Varying a nanobody against barstar

Our starting design is a nanobody set against barstar, the barnase inhibitor from Bacilli. Every structure and binding effect here is a computed estimate, and none has been measured.

Target sequence: MALNIKMIQCYSDLNETVVLDFMPCKEEDYDFIYDFYDQTNTEFLRIFETDYTRLIGPYLQPLFPLRDPITFELQPKFDSCFDQLLSKEDWEKLLDVLTFEALPNVIKKEKYFYESFISWHKKQLGWADMIMIEGNQ

Starting nanobody: QVQLQESGGGLVQAGGSLRLSCAASERLSNLNAMGWYRQAPGKEREFVATINRDDDTNYADSVKGRFTISRDNAKNTVYLQMNSLKPEDTAVYYCAAFKRPGKRRVRYWGQGTQVTVSS

In silico complex, binder last:
């Protein structure tokens, strides 16, 4: 089955090869998350490195350290070289920061990107226990 | 590749205690965390307790104050001390270990040990 990928962009173009994927799941599906996505039509979100670096990273990175929702290990920093899990509560913190700190200070095309990112994550948090962040580097 | 062997299950009367053990095939320092889950007949497997490399612990609300997770790095073993046992604690208890062999962390399961609490 083909993967169901939603892409949003602001400054990046589709020729960029470095991405960050946001993959919602229930805790019970985490062990076999790639099989879950291969076997279902569940949507995940992809953004590109330029847009992450400019628009999301400045708000996500300062939230660390954060607790892993499965092992409760303290994650000292965001590191896209590893899959990283944030709890529903920690996602809600990021979405609040994007809503109240990022959105008031943006130009029009950035506003569309943030609103799309926020609305997509809010939708997924309605059913998912967590959203895994995975880079391709 | 992490192999886990549980022991210490059995039959106990309500109000009693048991200690479960889980021996890992690797040094505990190579594992991100270890934990205990349980599955009662006709129910989903549920989280009980976890301990990570920094000895931070977390417990399900239903067992807080009654169960204690601990580890002995020299023996590569994690323990679950279960006190004030209730009939609703009856389940197969599974040890789990979390290891990051590459980019993604993987959870490994033991085969389980039966705990039966009689009223």
């Amino acid at each position: 089955m083909a993967l169901n990928i939603k892409m949003i962009q602001c400054y990046s173009d589709l020729n960029e090869t470095v991405v960050l994927d946001f993959m919602p799941c229930k805790e019970e599906d985490y062990d076999f998350i790639y099989d879950f996505y291969d076997q279902t039509n569940t949507e995940f979100l992809r953004i590109f490195e330029t847009d992450y670096t400019r628009l999301i990273g400045p708000y996500l990175q300062p939230l660390f350290p954060l607790r892993d929702p499965i092992t409760f290990e303290l994650q000292p920093k965001f590191d896209s070289c590893f899959d990283q899990l944030l709890s529903k509560e920690d996602w809600e913190k990021l979405l609040d920061v994007l809503t109240f700190e990022a959105l008031p200070n943006v130009i029009k095309k950035e506003k569309y990107f943030y609103e799309s990112f926020i609305s997509w994550h809010k939708k997924q948090l309605g059913w998912a226990d967590m959203i895994m962040i995975e880079g391709n580097q | 590749q992490v192999q886990l062997q549980e022991s210490g299950g059995g039959l106990v009367q309500a109000g009693g205690s048991l200690r479960l053990s889980c021996a890992a095939s690797e040094r505990l320092s190579n594992l991100n965390a270890m934990g205990w889950y349980r599955q009662a007949p006709g129910k989903e497997r549920e989280f009980v307790a976890t301990i990570n490399r920094d000895d931070d612990t977390n417990y399900a609300d239903s067992v807080k104050g009654r169960f204690t997770i601990s580890r002995d790095n020299a023996k590569n073993t994690v323990y679950l001390q279960m006190n004030s046992l209730k009939p609703e604690d009856t389940a197969v208890y599974y040890c789990a270990a979390f290891k990051r062999p590459g980019k993604r962390r993987v959870r490994y399961w033991g085969q389980g040990t039966q705990v039966t609490v009689s009223s």

Numbering runs sequentially along each chain, not by an antibody scheme. The binder's CDR1 loop meets target T71 and E73, while CDR2 lies against target R67, F72 and E73. In CDR3, F98 rests on target I70 and T71, and several basic side chains reach acidic target residues, including D31, D68 and D83.

1. We change N to K at position 58 and R to M at position 105. N58 rests on target F72, while R105 touches target Y30 and T71 and forms salt bridges with D68 and E73. Is this variant better, worse or the same for binding? Result: Better, as predicted, so it becomes the parent, the design we edit next. K58 still meets target F72, and M105 keeps the T71 contact and a backbone hydrogen bond to Y30. Binder K103 gains packing against target D83. The lost salt bridges appear dispensable, but we cannot credit either edit alone.

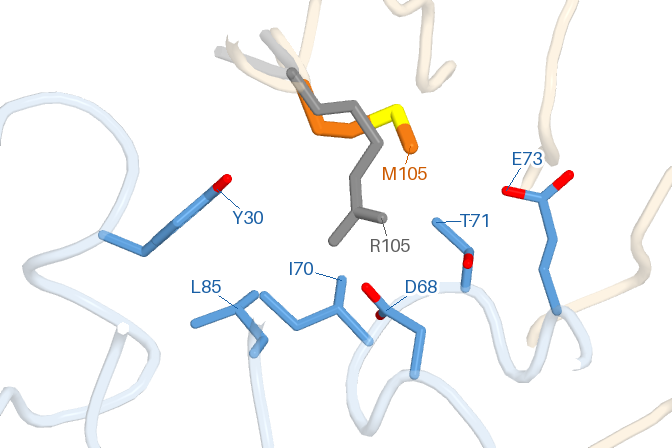
R to M at position 105 near target Y30, D68, T71 and E73, with the old side chain gray, the new one orange and target residues blue. The close-ups each come from a single predicted structure, whose polar contacts are dashed; some don't hold up in repeat predictions, and the text doesn't count them.

2. Suppose we introduce A to R at position 33, F to H at position 98 and K to R at position 103. A33 touches target T71, F98 covers target I70 and T71, and K103 engages target F82, D83, E134 and G135. What happens to binding? Result: It is predicted to weaken greatly, and the parent stays. The variant has no reliable placement on the target. Crowding near target T71 is one possible cause.

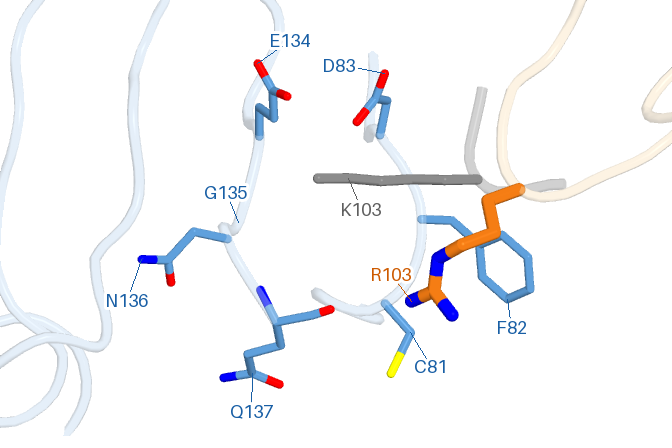
K to R at position 103, laid onto the parent's pose near target F82, D83 and E134.

3. Take T to Q at position 50 and R to T at position 104. T50 grazes target I70 and T71. R104 hydrogen-bonds to the target backbone at Y30 and D31 and leans on Y34 and D83. Would we regret ordering this variant? Result: Probably; predicted binding gets worse, so we keep the parent. Q50 gains hydrogen bonds to the target backbone, but T104 bonds only to target D83, and binder W109 loses its bond to target D31. Threonine may be too short to replace arginine's reach.

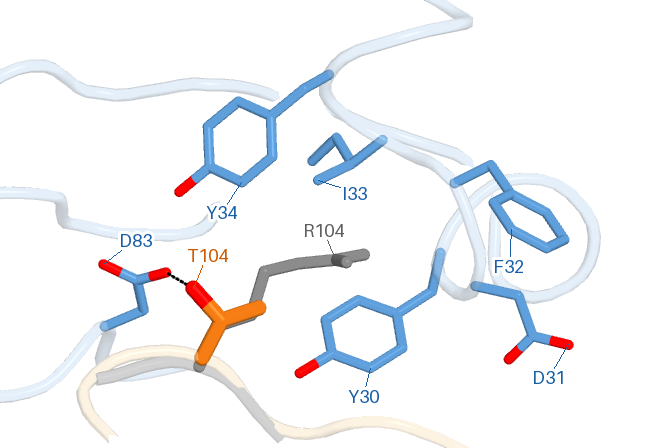
R to T at position 104, with target Y30, D31, Y34 and D83.

4. Consider N to H at position 32 and R to Y at position 107. N32 hydrogen-bonds to target E73, and R107 pairs with target E27 and D31. Do these edits damage binding? Result: They do; predicted binding suffers badly, and neither is kept. No dependable pose emerges. Removing a positive charge beside acidic residues is a plausible cause, though the histidine may contribute.

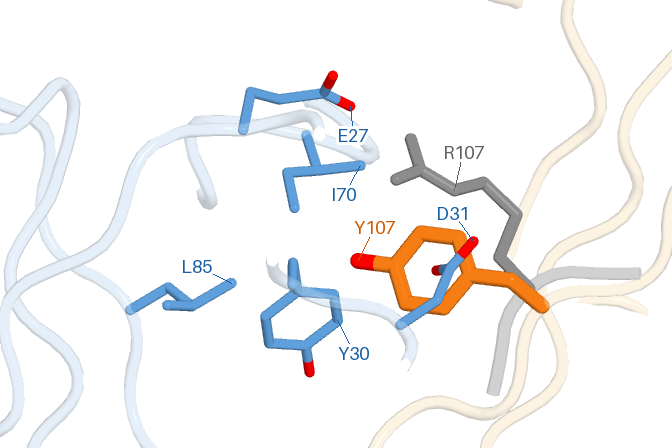
R to Y at position 107, laid onto the parent's pose near target E27, Y30 and D31.

5. Now try R to V at position 104 and M to V at position 105. R104 spans target Y30, D31, Y34 and D83, while M105 meets target Y30 and T71. Does this variant outperform the parent? Result: No, it is predicted to underperform by a wide margin and is dropped. Its placement is uncertain, but valine has neither the length nor the hydrogen-bonding side chain of R104, which may explain the loss.

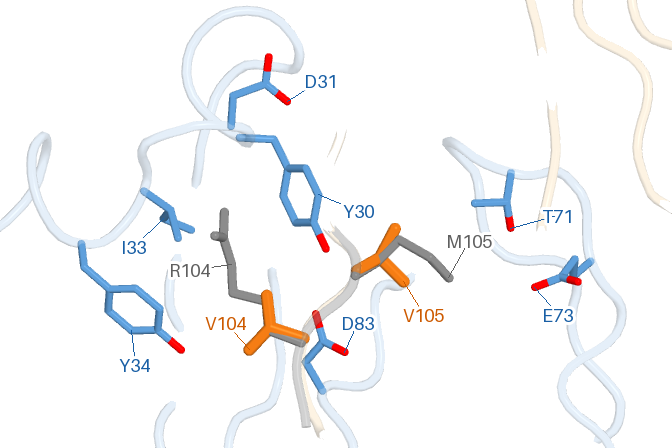
R to V at position 104 and M to V at position 105, with target Y30, T71 and D83.

6. We change N to T at position 52 and M to P at position 105. N52 bonds to the backbone of target F72 and touches E73, while M105 contacts target Y30 and T71. Is binding better, worse or the same? Result: Better in the prediction, and both edits carry forward. T52 lies against target F72 and E73, and P105 preserves methionine's contacts. Binder R104 shifts its packing from target Y34 to Y30, and binder R53 loses its salt bridge to target E73. Proline may steady the loop, but its effect cannot be separated from threonine's.

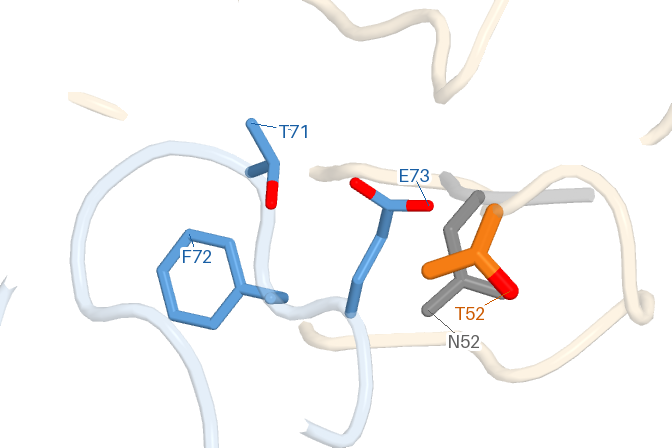
N to T at position 52, with target T71, F72 and E73.

7. Suppose we make N to K at position 32, F to A at position 98 and K to S at position 103. N32 bonds to target E73, F98 covers target I70 and T71, and K103 holds target F82, D83 and G135. How does binding respond? Result: It is expected to weaken sharply, so the parent stands. The variant finds no convincing pose. Losing both an aromatic ring and a salt bridge may remove too much support.

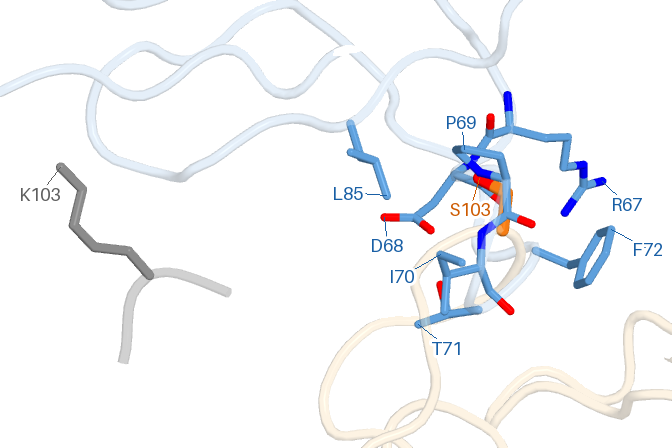
K to S at position 103, laid onto the parent's pose, with target R67, I70, T71 and F72.

8. This step has a single edit, T to Q at position 52, where threonine lies against target F72 and E73. Would we regret ordering it? Result: Probably; predicted binding gets far worse, and T52 stays. There is no trustworthy pose to inspect. Since both asparagine and threonine fit here, glutamine is presumably too long.

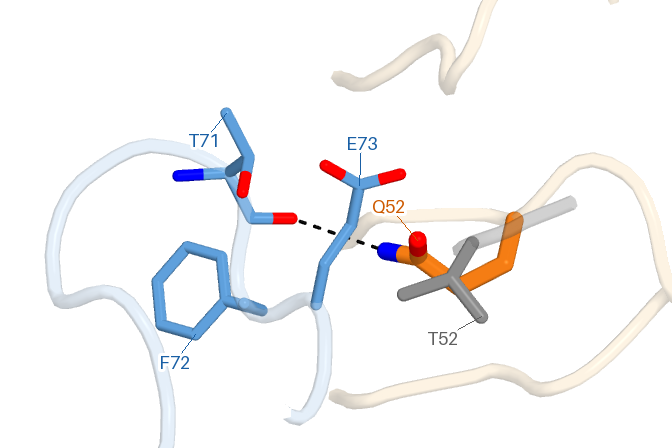
T to Q at position 52, with target T71, F72 and E73.

9. Consider N to D at position 30, a CDR1 residue with no lasting target contact. Does this damage binding? Result: It doesn't; predicted binding is about the same, and the parent is retained. Binder D30 makes no steady contact either, so its charge probably sits too far away to matter.

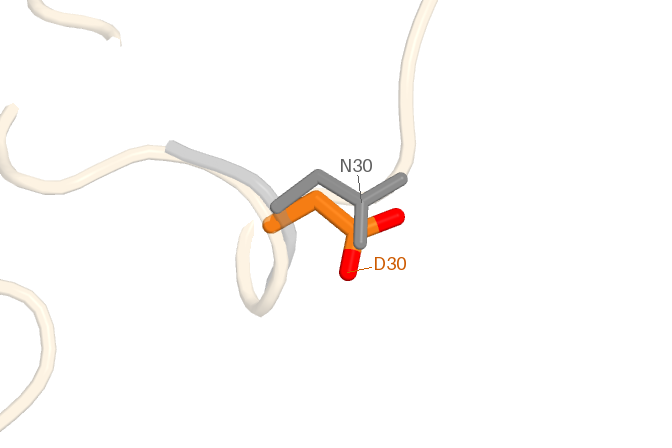
N to D at position 30, with no target residue close enough to draw.

10. Take P to V at position 101, a CDR3 residue that does not consistently touch the target. Does the variant outperform the parent? Result: Yes, it is predicted to, and it becomes the parent. V101 also stays clear of the target, but binder F98 gains contact with target Y30. Replacing proline may let the loop settle differently, an indirect benefit.

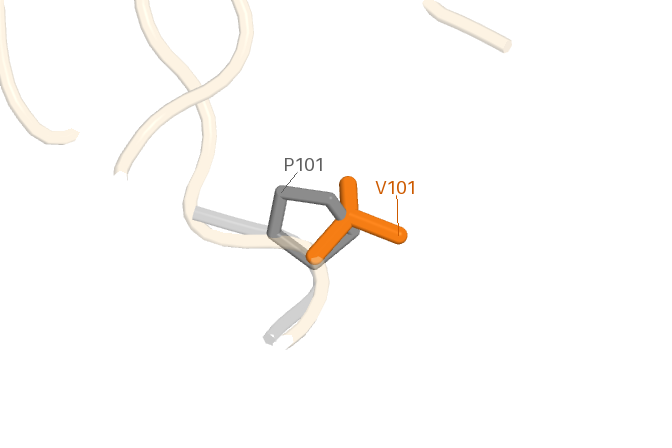
P to V at position 101, with no target residue close enough to draw.

11. We change T to H at position 50 and R to Y at position 104. T50 now rests on target F72, while R104 bonds to the backbone of target Y30 and presses against Y30 and D83. Is binding better, worse or the same? Result: Far worse, by prediction, so neither edit stays. H50 still meets target F72, but Y104 turns to target I33 and M132. That hydrophobic packing seems a poor exchange for arginine's contacts, though H50 may share the blame.

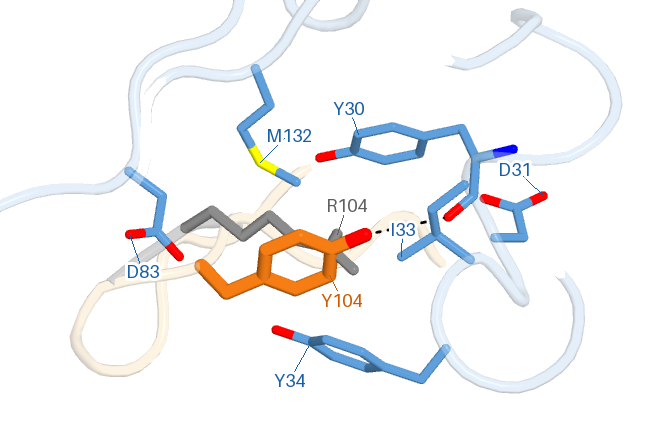
R to Y at position 104, with target Y30, I33, D83 and M132.

12. Suppose we introduce R to Y at position 100, K to Y at position 103 and R to N at position 104. R100 touches target F82, K103 holds target F82, D83 and G135, and R104 links target Y30 and D83. What becomes of binding? Result: It is predicted to weaken severely, and we keep the parent. The variant cannot be placed with confidence. Stripping so much positive charge from CDR3 probably suits this acidic surface poorly.

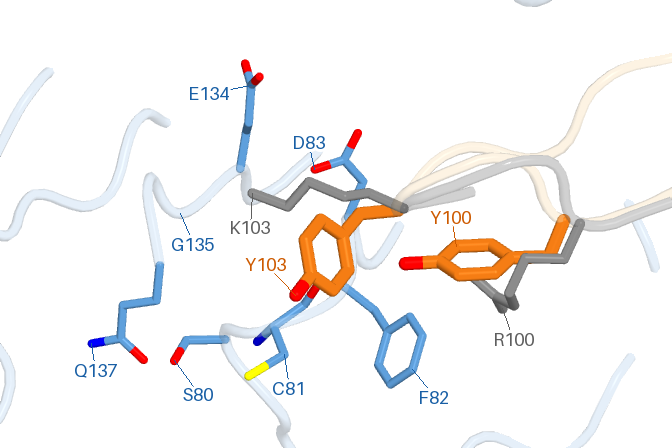
R to Y at position 100 and K to Y at position 103, laid onto the parent's pose near target F82 and D83.

13. Try T to N at position 57, K to E at position 103 and R to K at position 104. T57 only brushes target F72, K103 forms a salt bridge with target D83, and R104 meets target Y30 and D83. Is this an order we would regret? Result: Probably; computed binding is far worse, and the parent stays. No reliable pose is found. Repulsion between binder E103 and target D83 is a reasonable suspect, although this step does not isolate it.

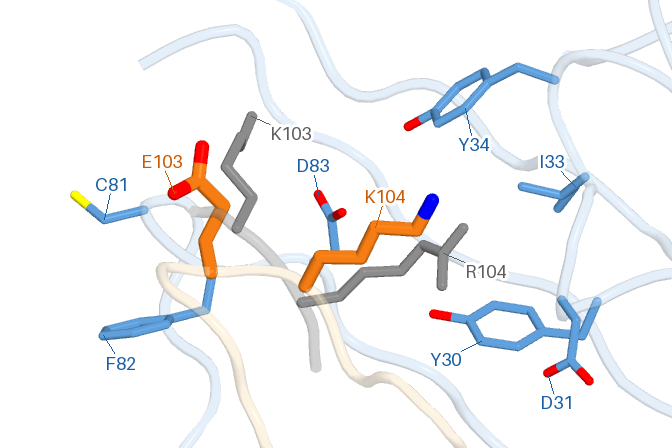
K to E at position 103 and R to K at position 104, with target Y30, F82 and D83.

14. Consider N to Y at position 32, T to W at position 57 and K to T at position 103. N32 bonds to target E73, T57 skims target F72, and K103 engages target F82, D83 and G135. Do these edits harm binding? Result: They do; modelled binding suffers greatly, and none is kept. Y32 touches target E73 without the hydrogen bond, and W57 finds no steady partner. T103 retains target F82 and D83 but loses the salt bridge and the G135 bond. Those missing polar contacts may account for the decline.

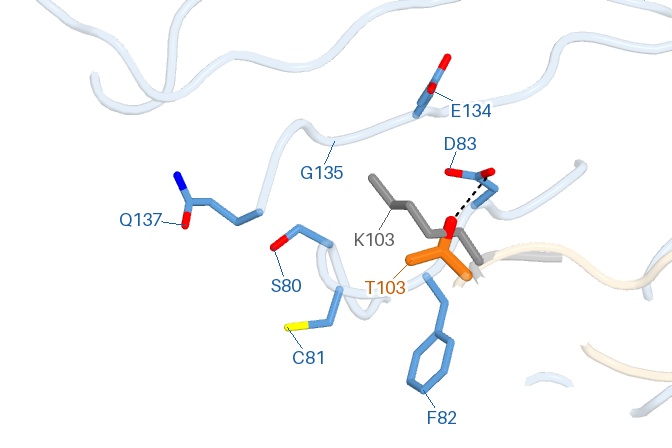
K to T at position 103, with target F82, D83 and G135.

15. Take R to Y at position 53 and R to Y at position 104. R53 hardly reaches target E73, while R104 joins target Y30 and D83. Does this variant outperform the parent? Result: No, it falls far short in the prediction and is set aside. Y53 remains marginal, Y104 rests only on target Y34, and binder T52 loses target F72. Tyrosine again fails to reproduce the contacts of R104, making that edit the likelier cause.

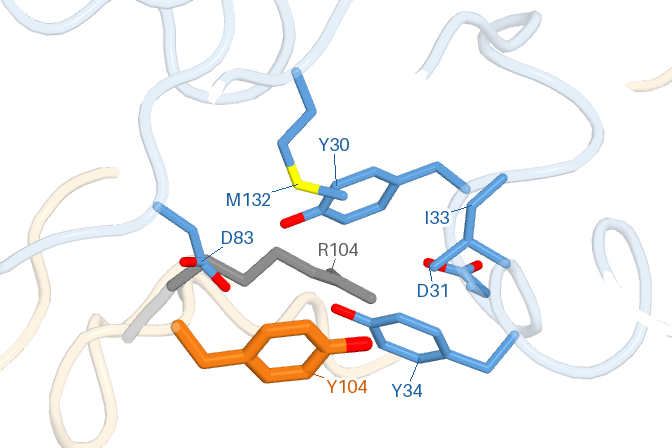
R to Y at position 104, with target Y30, Y34 and D83.

16. We change D to N at position 56 and F to L at position 98. D56 pairs with target R67 and touches F72, while F98 covers target Y30, I70 and T71. Is binding better, worse or the same? Result: Much worse, as computed, so the parent stands. N56 merely grazes target R67, and L98 keeps target I70 and T71 but misses Y30, as does binder R107. Either the weakened CDR2 contacts or the thinner packing around target Y30 could be responsible.

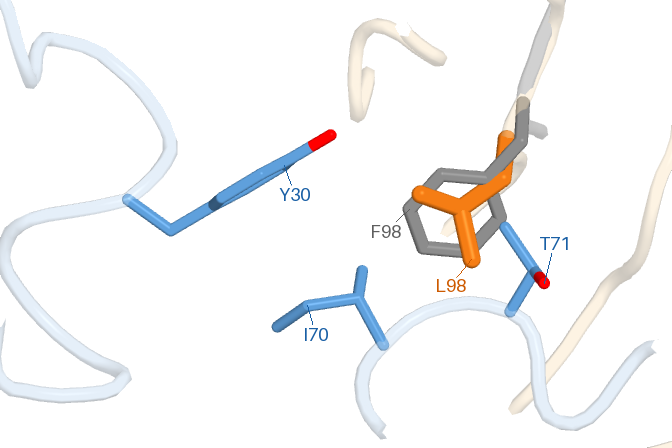
F to L at position 98, with target Y30, I70 and T71.

17. Suppose we make N to S at position 32, R to L at position 53 and D to Y at position 56. N32 bonds to target E73, which binder R53 only brushes, and D56 pairs with target R67 and touches F72. What happens to binding? Result: It is predicted to improve, and all these edits carry forward. S32 keeps the hydrogen bond, L53 makes no steady contact, and Y56 lies against target R67 and F72. New salt bridges join binder D54, R100 and R104 to target R67, E73 and D68, respectively. Together these may outweigh the losses, which include binder R107's bridge to target E27.

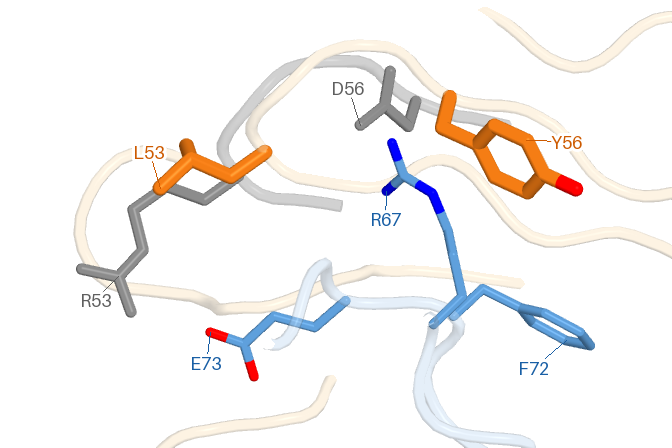
D to Y at position 56 and R to L at position 53, with target R67, F72 and E73.

18. Try D to S at position 54 and R to N at position 107. D54 pairs with target R67, while R107 pairs with target D31 and leans on Y30. Would we regret ordering this one? Result: Probably; predicted binding gets far worse, and the parent stays. The pose becomes uncertain. Each edit removes a salt-bridging charge, so either could explain the loss.

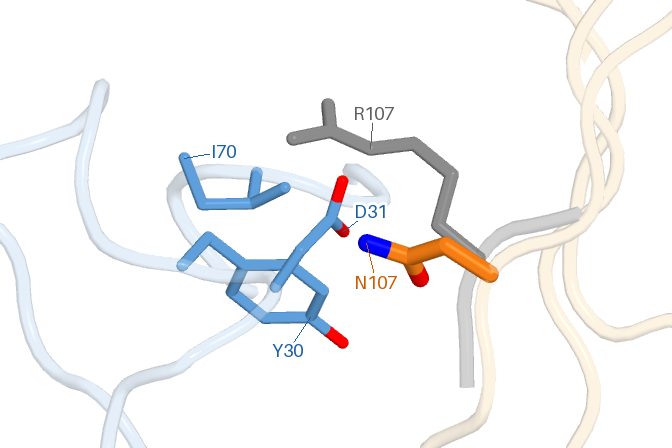
R to N at position 107, laid onto the parent's pose near target Y30, D31 and I70.

The best design overall comes from step 17 and is predicted to bind far better than the start, with a confidently modelled interface. It carries S32, T52, L53, Y56, K58, V101 and P105.

Final nanobody: QVQLQESGGGLVQAGGSLRLSCAASERLSNLSAMGWYRQAPGKEREFVATITLDDYTKYADSVKGRFTISRDNAKNTVYLQMNSLKPEDTAVYYCAAFKRVGKRPVRYWGQGTQVTVSS

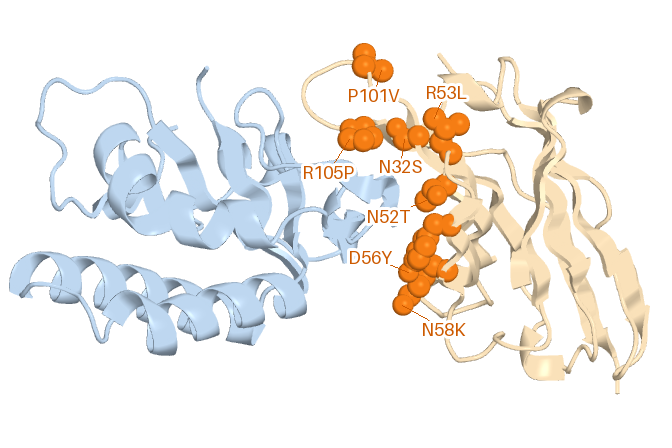
The final complex, with the target pale blue, the binder pale orange and side chains that differ from the start as orange spheres.

So what does this target want? The predictions favor a CDR3 with long, basic side chains: R100 at target E73 and F82, K103 at target F82 and D83, R104 across target Y30, D68 and D83, and R107 at target D31. Charge is not needed everywhere, since proline serves at binder position 105. They also favor aromatic F98 over target Y30, I70 and T71, and valine over proline at binder position 101.

Around target R67, F72 and E73, the preferred binder has compact T50 and T52, aromatic Y56, an acidic partner for R67 and a small hydrogen-bonding residue at position 32. The predictions argue against glutamine at position 52, shrinking F98, and replacing K103, R104 or R107. Only the first of those warnings rests on an edit tested alone; the others are inferred from combinations that repeatedly fare poorly.